Biochemist: What surface does this nanobody cover on its target, a bacterial ArsR/SmtB family metalloregulator?

Structural biologist: A mostly helical patch, together with the loop at the N-terminus. All structures and binding changes here come from a computational model, not from measurement.

Biochemist: Numbering runs sequentially along each chain, without an antibody scheme.

The target is: MVNYLAGLDAVFLALADPTRRGMIERLSRGPATVGELGRPFAMTKPAITKHVRTLEQVGLVRRERIGRIHRCTLAPEAMRDAEEWIERHRRFWKSSLDRLTRHVESGDKLTLALTEERDE

The starting nanobody is: QVQLVESGGGSVQAGGSLRLSCAASGQIDDNYNLGWFRQAPGKEREGVAALLTALGAAYYADSVKGRFTVSLDNAKNTVYLQMNSLKPEDTALYYCAALDVRRGGLPIEENFQYWGQGTQVTVSA

Predicted starting complex, target first:
């Protein structure tokens, strides 16, 4: 059994930043150096490095050293738990929307309106 | 190579406070996830707190949230665990640990590479 100290909160917080999401997208196309990851962004080298460290600390990115070159790659372990959480709730939302659609098509708008009002 | 030495353990009555210290022999920086673990008699070791320095966030086990605070003093190269509102259930041997994020994966117990010897905390009713 895996004992996550940081858990999903750390992964989602790391992904809440557009720069880090851009780095993830780039890495989905293959390994990259820190310099390559930073090239699309107008920021300092220390700022780029801190973004990469953040991704490493939550387990989304790891480094491979080949000689003097360090290349970053995606690490699937941390993302798997986040994917499962999102997928579980996506199925819930789709199921709820399908029930709502059936209610509207059956003309049961009053019942649906009362339910939504109570949830507010 | 990093060596970790805990201190600050001891005996305290329920409701009391203790601050654990973990002095590191090597420079602790944002290449490391820092953590505190504990093991009560007859139980498996469990994670207590983690400090992800580059992310700028700390994480806690549900059983200690709101009572414990982890921090790092870079100048002293020391990790702290402030433990408030202590309960008898907090009685355990507490370990400081570090994970080099460049070599290890997720911040889970099995990936932490460096461990201290532990310091005993005993909380009496």
């Amino acid at each position: 059994m895996v004992n996550y100290l940081a858990g999903l909160d750390a992964v989602f917080l790391a992904l809440a930043d557009p720069t880090r999401r851009g780095m993830i997208e780039r890495l989905s196309r293959g390994p990259a150096t820190v310099g390559e990851l930073g090239r699309p962004f107008a920021m300092t080298k220390p700022a780029i490095t801190k973004h990469v460290r953040t991704l490493e600390q939550v387990g989304l990115v790891r480094r491979e050293r080949i000689g003097r070159i360090h290349r970053c790659t995606l690490a699937p372990e941390a993302m798997r738990d986040a994917e499962e959480w999102i997928e579980r709730h996506r199925r819930f939302w789709k199921s709820s929307l399908d029930r709502l659609t059936r209610h509207v098509e059956s003309g049961d708008k009053l019942t649906l309106a009362l339910t939504e009002e109570r949830d507010e | 190579q990093v060596q970790l030495v805990e201190s600050g353990g001891g005996s305290v009555q329920a409701g009391g406070s203790l601050r654990l210290s973990c002095a590191a022999s090597g420079q602790i920086d944002d290449n490391y996830n820092l953590g505190w673990f504990r093991q009560a008699p007859g139980k498996e070791r469990e994670g207590v707190a983690a400090l992800l320095t580059a992310l700028g966030a700390a994480y806690y086990a549900d059983s200690v949230k709101g009572r414990f605070t982890v921090s790092l003093d870079n100048a002293k190269n020391t990790v702290y665990l402030q433990m408030n509102s202590l309960k008898p259930e907090d009685t355990a041997l507490y370990y400081c640990a570090a994970l080099d994020v460049r070599r290890g994966g997720l911040p889970i117990e099995e990936n932490f590479q460096y461990w201290g010897q532990g310091t005993q905390v005993t909380v009496s009713a």

Tell me what the binder edits L52S, T53S and L106K do to affinity.

Structural biologist: They lower predicted affinity sharply. Originally, binder L52 rests against target Q57, T53 hydrogen-bonds to it, and L106 lies against target Y4, E77 and A78. The variant cannot be placed reliably, and no single edit can be blamed.

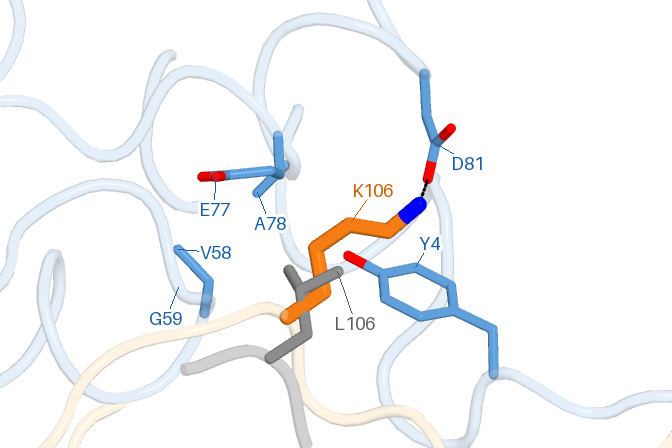
L106K, with the old side chain gray and the new one orange, near target Y4, E77, A78 and D81 in blue. The close-ups each come from a single predicted structure, whose polar contacts are dashed; the text goes by what most predictions agree on, which may be fewer bonds.

Biochemist: Would L106F make the binder better?

Structural biologist: Probably not; it looks worse. A rigid ring may fit poorly where leucine meets target Y4, E77 and A78, though there is no dependable pose to confirm that.

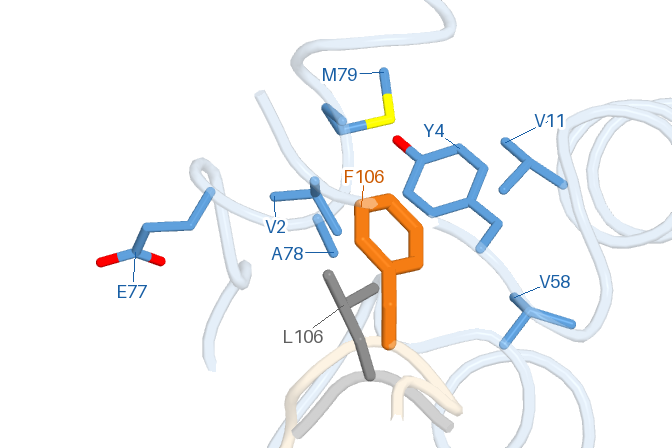
L106F near target Y4, E77 and A78.

Biochemist: Evaluate L52I, T53S and P107D: better, worse or equivalent?

Structural biologist: A much worse binder, by prediction, with no clear placement. Two edits alter contacts with target Q57, while the third puts a charge where proline grazes the target's N-terminal loop. Any could be responsible.

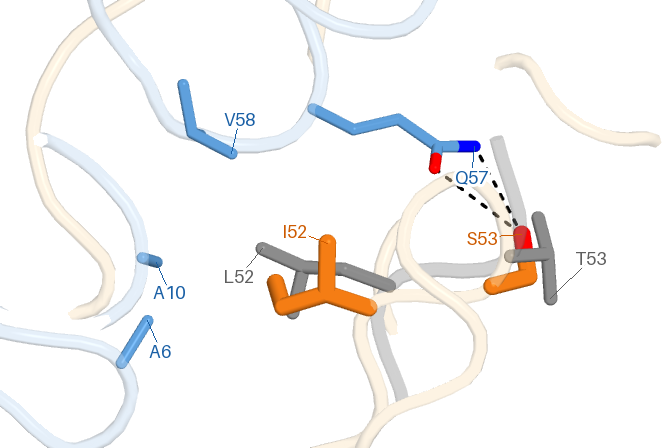
L52I and T53S near target A6, A10, Q57 and V58.

Biochemist: What do V101R and I108S do to affinity?

Structural biologist: Computed affinity falls steeply. Binder V101 sits against target E56 and Q57, and I108 against target N3 and Y4. Losing nonpolar packing may hurt, but the new arrangement is uncertain.

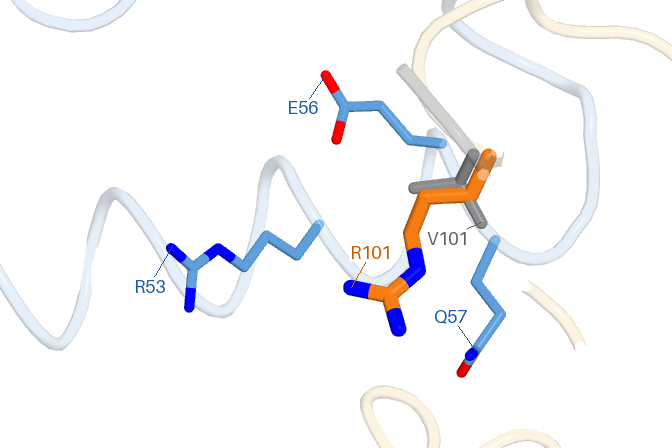
V101R near target R53, E56 and Q57.

Biochemist: Would V101L with P107Y help?

Structural biologist: Probably not; it looks far worse. Both enlarge CDR3 residues near target Q57, and one removes proline's backbone constraint. Crowding or a reshaped loop is plausible, though no trustworthy pose emerges.

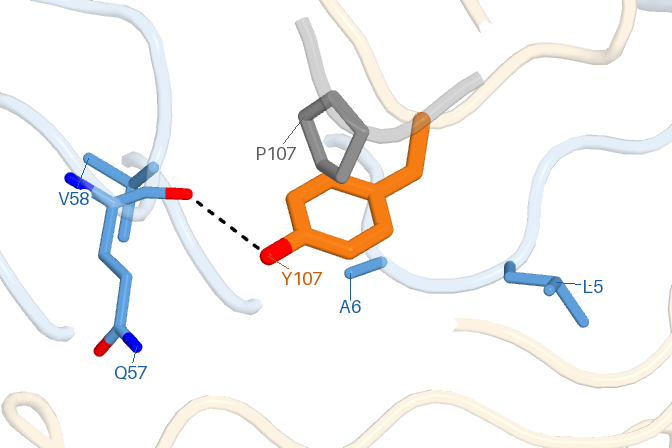
P107Y near target L5, A6, Q57 and V58.

Biochemist: Is R102E better, worse or equivalent?

Structural biologist: Better in the model, so it becomes the best design so far. The CDR3 arginine only brushes target E56 and R63. Glutamate forms a salt bridge with target R53 and lies along target R63, their backbones hydrogen-bonded. An acid apparently suits these basic neighbours.

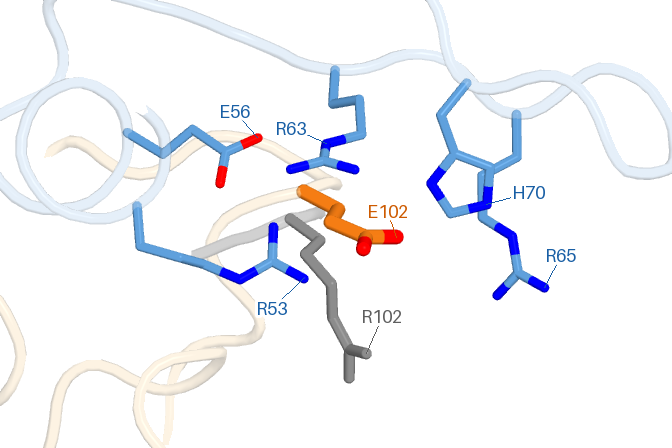
R102E near target R53, E56 and R63.

Biochemist: On that background, tell me what Y32F, L55P and G105R do.

Structural biologist: They greatly lower expected affinity, leaving no credible pose. Binder Y32 and L55 make backbone hydrogen bonds to target Q57, which G105 skims, and L55 also covers target A10, L13, A14 and T54. Proline could spoil both packing and backbone geometry, but this round doesn't isolate it.

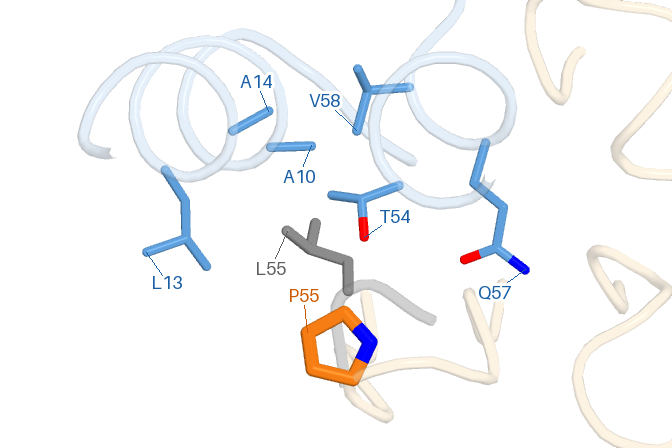
L55P, laid onto the earlier design's pose, near target A10, L13, A14 and T54.

Biochemist: Would A57Q and L106R improve it?

Structural biologist: Probably, yes, and both carry forward. Binder position 57, previously without a lasting contact, now reaches target L13. Where leucine touches only target A78, arginine also meets Y4 and E77 and forms a salt bridge with D81. Binder P107 settles against target Y4 too. Charge pairing may help, though either edit could supply the gain.

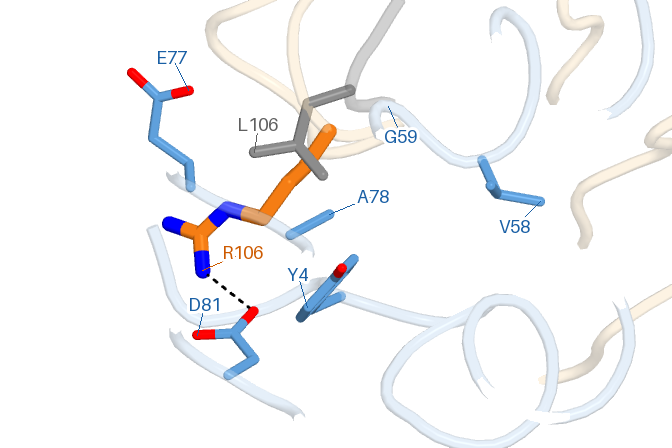
L106R near target Y4, E77, A78 and D81.

Biochemist: Evaluate N31Y with A54L.

Structural biologist: A worse binder, as modelled. In CDR1, tyrosine swaps asparagine's hydrogen bond to target R53 for packing. In CDR2, leucine reaches target K50 but loses alanine's backbone hydrogen bond to target T54. Binder D30 also slips off target R53. These losses seem to outweigh a new salt bridge from binder E102 to target R63.

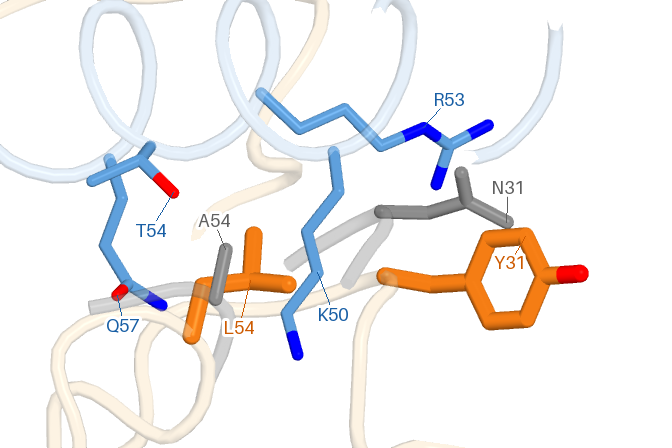
A54L and N31Y near target K50, R53, T54 and Q57.

Biochemist: What does L52N do to affinity?

Structural biologist: It lowers predicted affinity drastically. Leucine nestles against target Q57 and V58, whereas the asparagine variant finds no convincing placement. This lone edit suggests the spot needs a hydrophobic side chain.

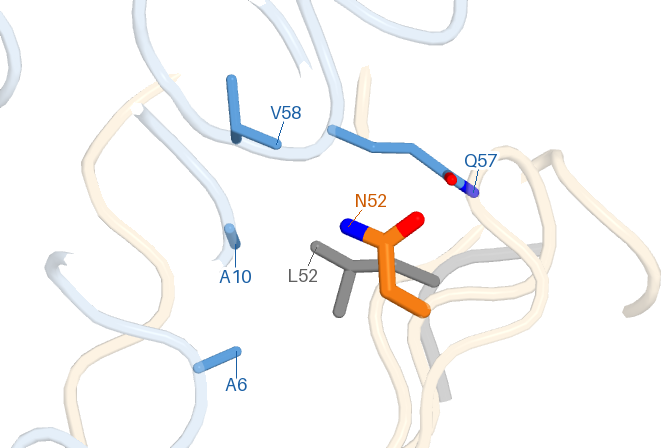
L52N near target A6, A10, Q57 and V58.

Biochemist: Would N31D and G35N make it better?

Structural biologist: Probably, yes; both join the best design so far. Aspartate turns the hydrogen bond with target R53 into a salt bridge. Binder L52 gains target A6 and E102 pairs with target R63, although L55 loses its backbone bond to target Q57. Binder position 35 has no stable target contact either way, but could contribute indirectly.

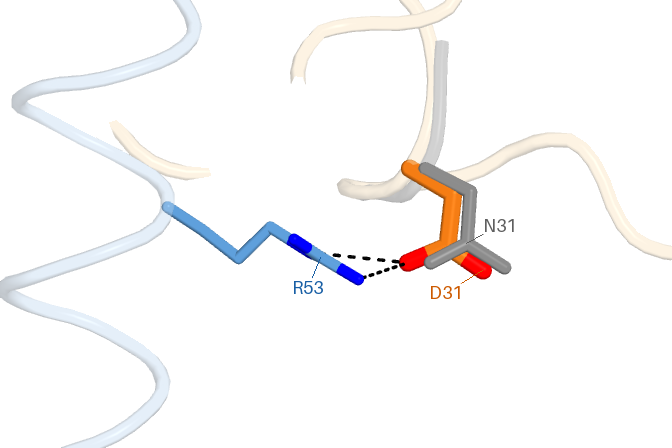
N31D beside target R53.

Biochemist: V101Q with R106E: better, worse or equivalent?

Structural biologist: Far worse, the prediction says, and the pose is unresolved. Valine lies against target R53, E56 and Q57, and arginine pairs with target D81. Glutamate would probably be repelled by target E77 and D81, while glutamine may disturb the packing.

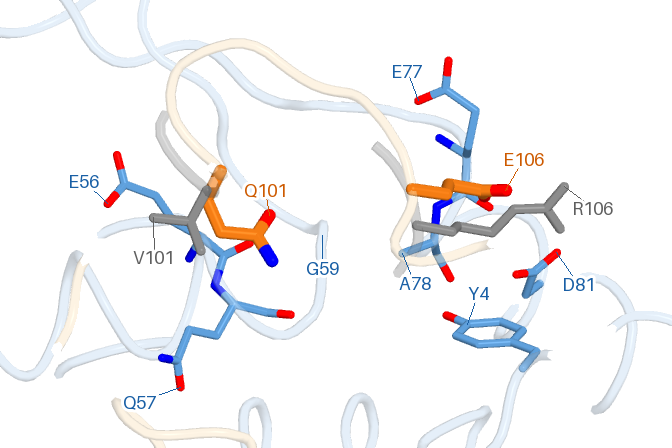
R106E and V101Q, laid onto the earlier design's pose, near target E56, Q57, E77 and D81.

Biochemist: Tell me what L99K, I108T and N111S do to affinity.

Structural biologist: They raise computed affinity, and all are kept. Threonine touches target V2 and Y4 just as isoleucine does, and the other two CDR3 positions make no persistent contact before or after. Binder E102 even ends up near the like-charged target E56. The contacts don't explain this gain.

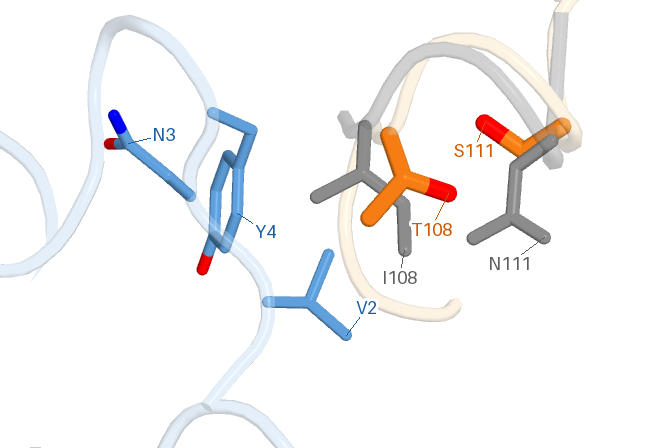
I108T and N111S with target V2, N3 and Y4.

Biochemist: Would D30S, R103K and G105D help?

Structural biologist: Probably not; it looks worse. Binder positions 103 and 105 go from grazing target R62 to making a backbone hydrogen bond and a salt bridge with it, respectively. Serine keeps the contacts with target R53 and Q57 but loses the salt bridge to target K50, which may matter more.

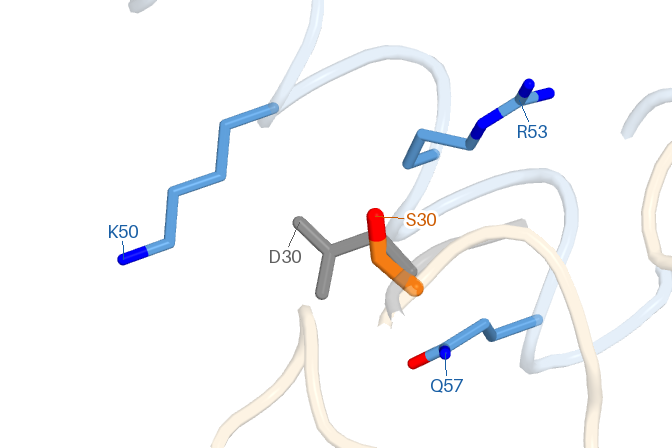
D30S near target K50, R53 and Q57.

Biochemist: Evaluate T53R, G104K and G105N.

Structural biologist: A far worse binder in the model, with no reliable pose. Threonine's side-chain hydrogen bond to target Q57 is removed, and the glycines, which skim target R62, may provide flexibility that CDR3 needs. This round cannot separate those effects.

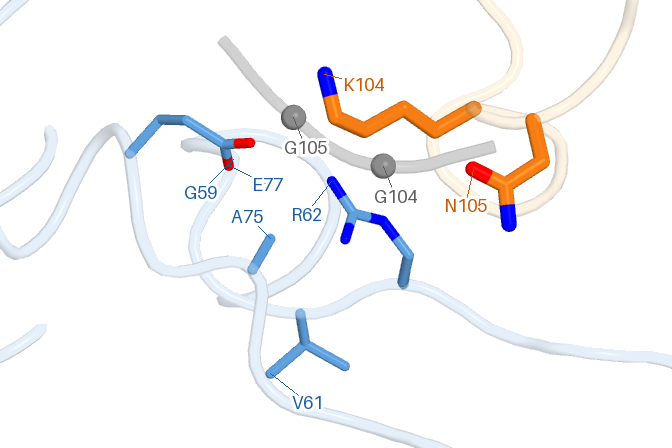
G104K and G105N, laid onto the earlier design's pose, near target V61, R62 and E77.

Biochemist: Which design is best overall?

Structural biologist: The one carrying N31D, G35N, A57Q, L99K, R102E, L106R, I108T and N111S. It is predicted to bind far better than the start, with a confidently modelled interface.

Its sequence is: QVQLVESGGGSVQAGGSLRLSCAASGQIDDDYNLNWFRQAPGKEREGVAALLTALGQAYYADSVKGRFTVSLDNAKNTVYLQMNSLKPEDTALYYCAAKDVERGGRPTEESFQYWGQGTQVTVSA

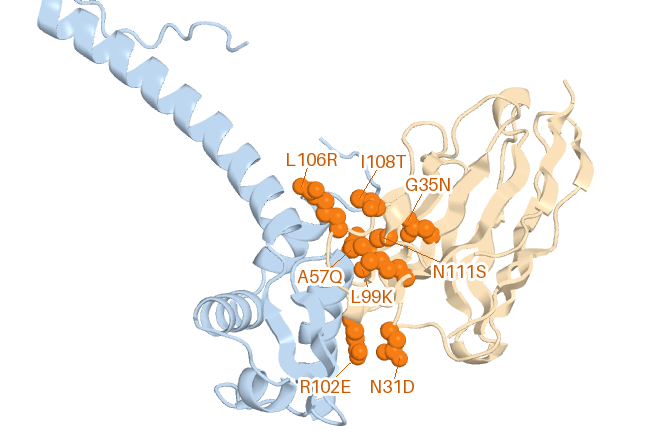
The final complex, with the target pale blue, the binder pale orange and side chains that differ from the start as orange spheres.

Biochemist: So what does this target want from a binder?

Structural biologist: The predictions favor enclosing target Q57 with hydrogen bonds from binder D30, Y32, N33, T53 and A54, plus nonpolar packing from L52 and V101. Binder L55 and Y59 cover the helix around target A10, while P107 and T108 meet target Y4.

Around that core, they favor matched charges: acids at binder 30, 31 and 102 facing target K50, R53 and R63, and arginine at binder 106 facing target D81.

Single edits argue against asparagine at binder 52 and phenylalanine at 106. Combined edits suggest, less firmly, avoiding an acid at 106, proline at 55, and added bulk at 53, 54, 101, 104, 105 or 107.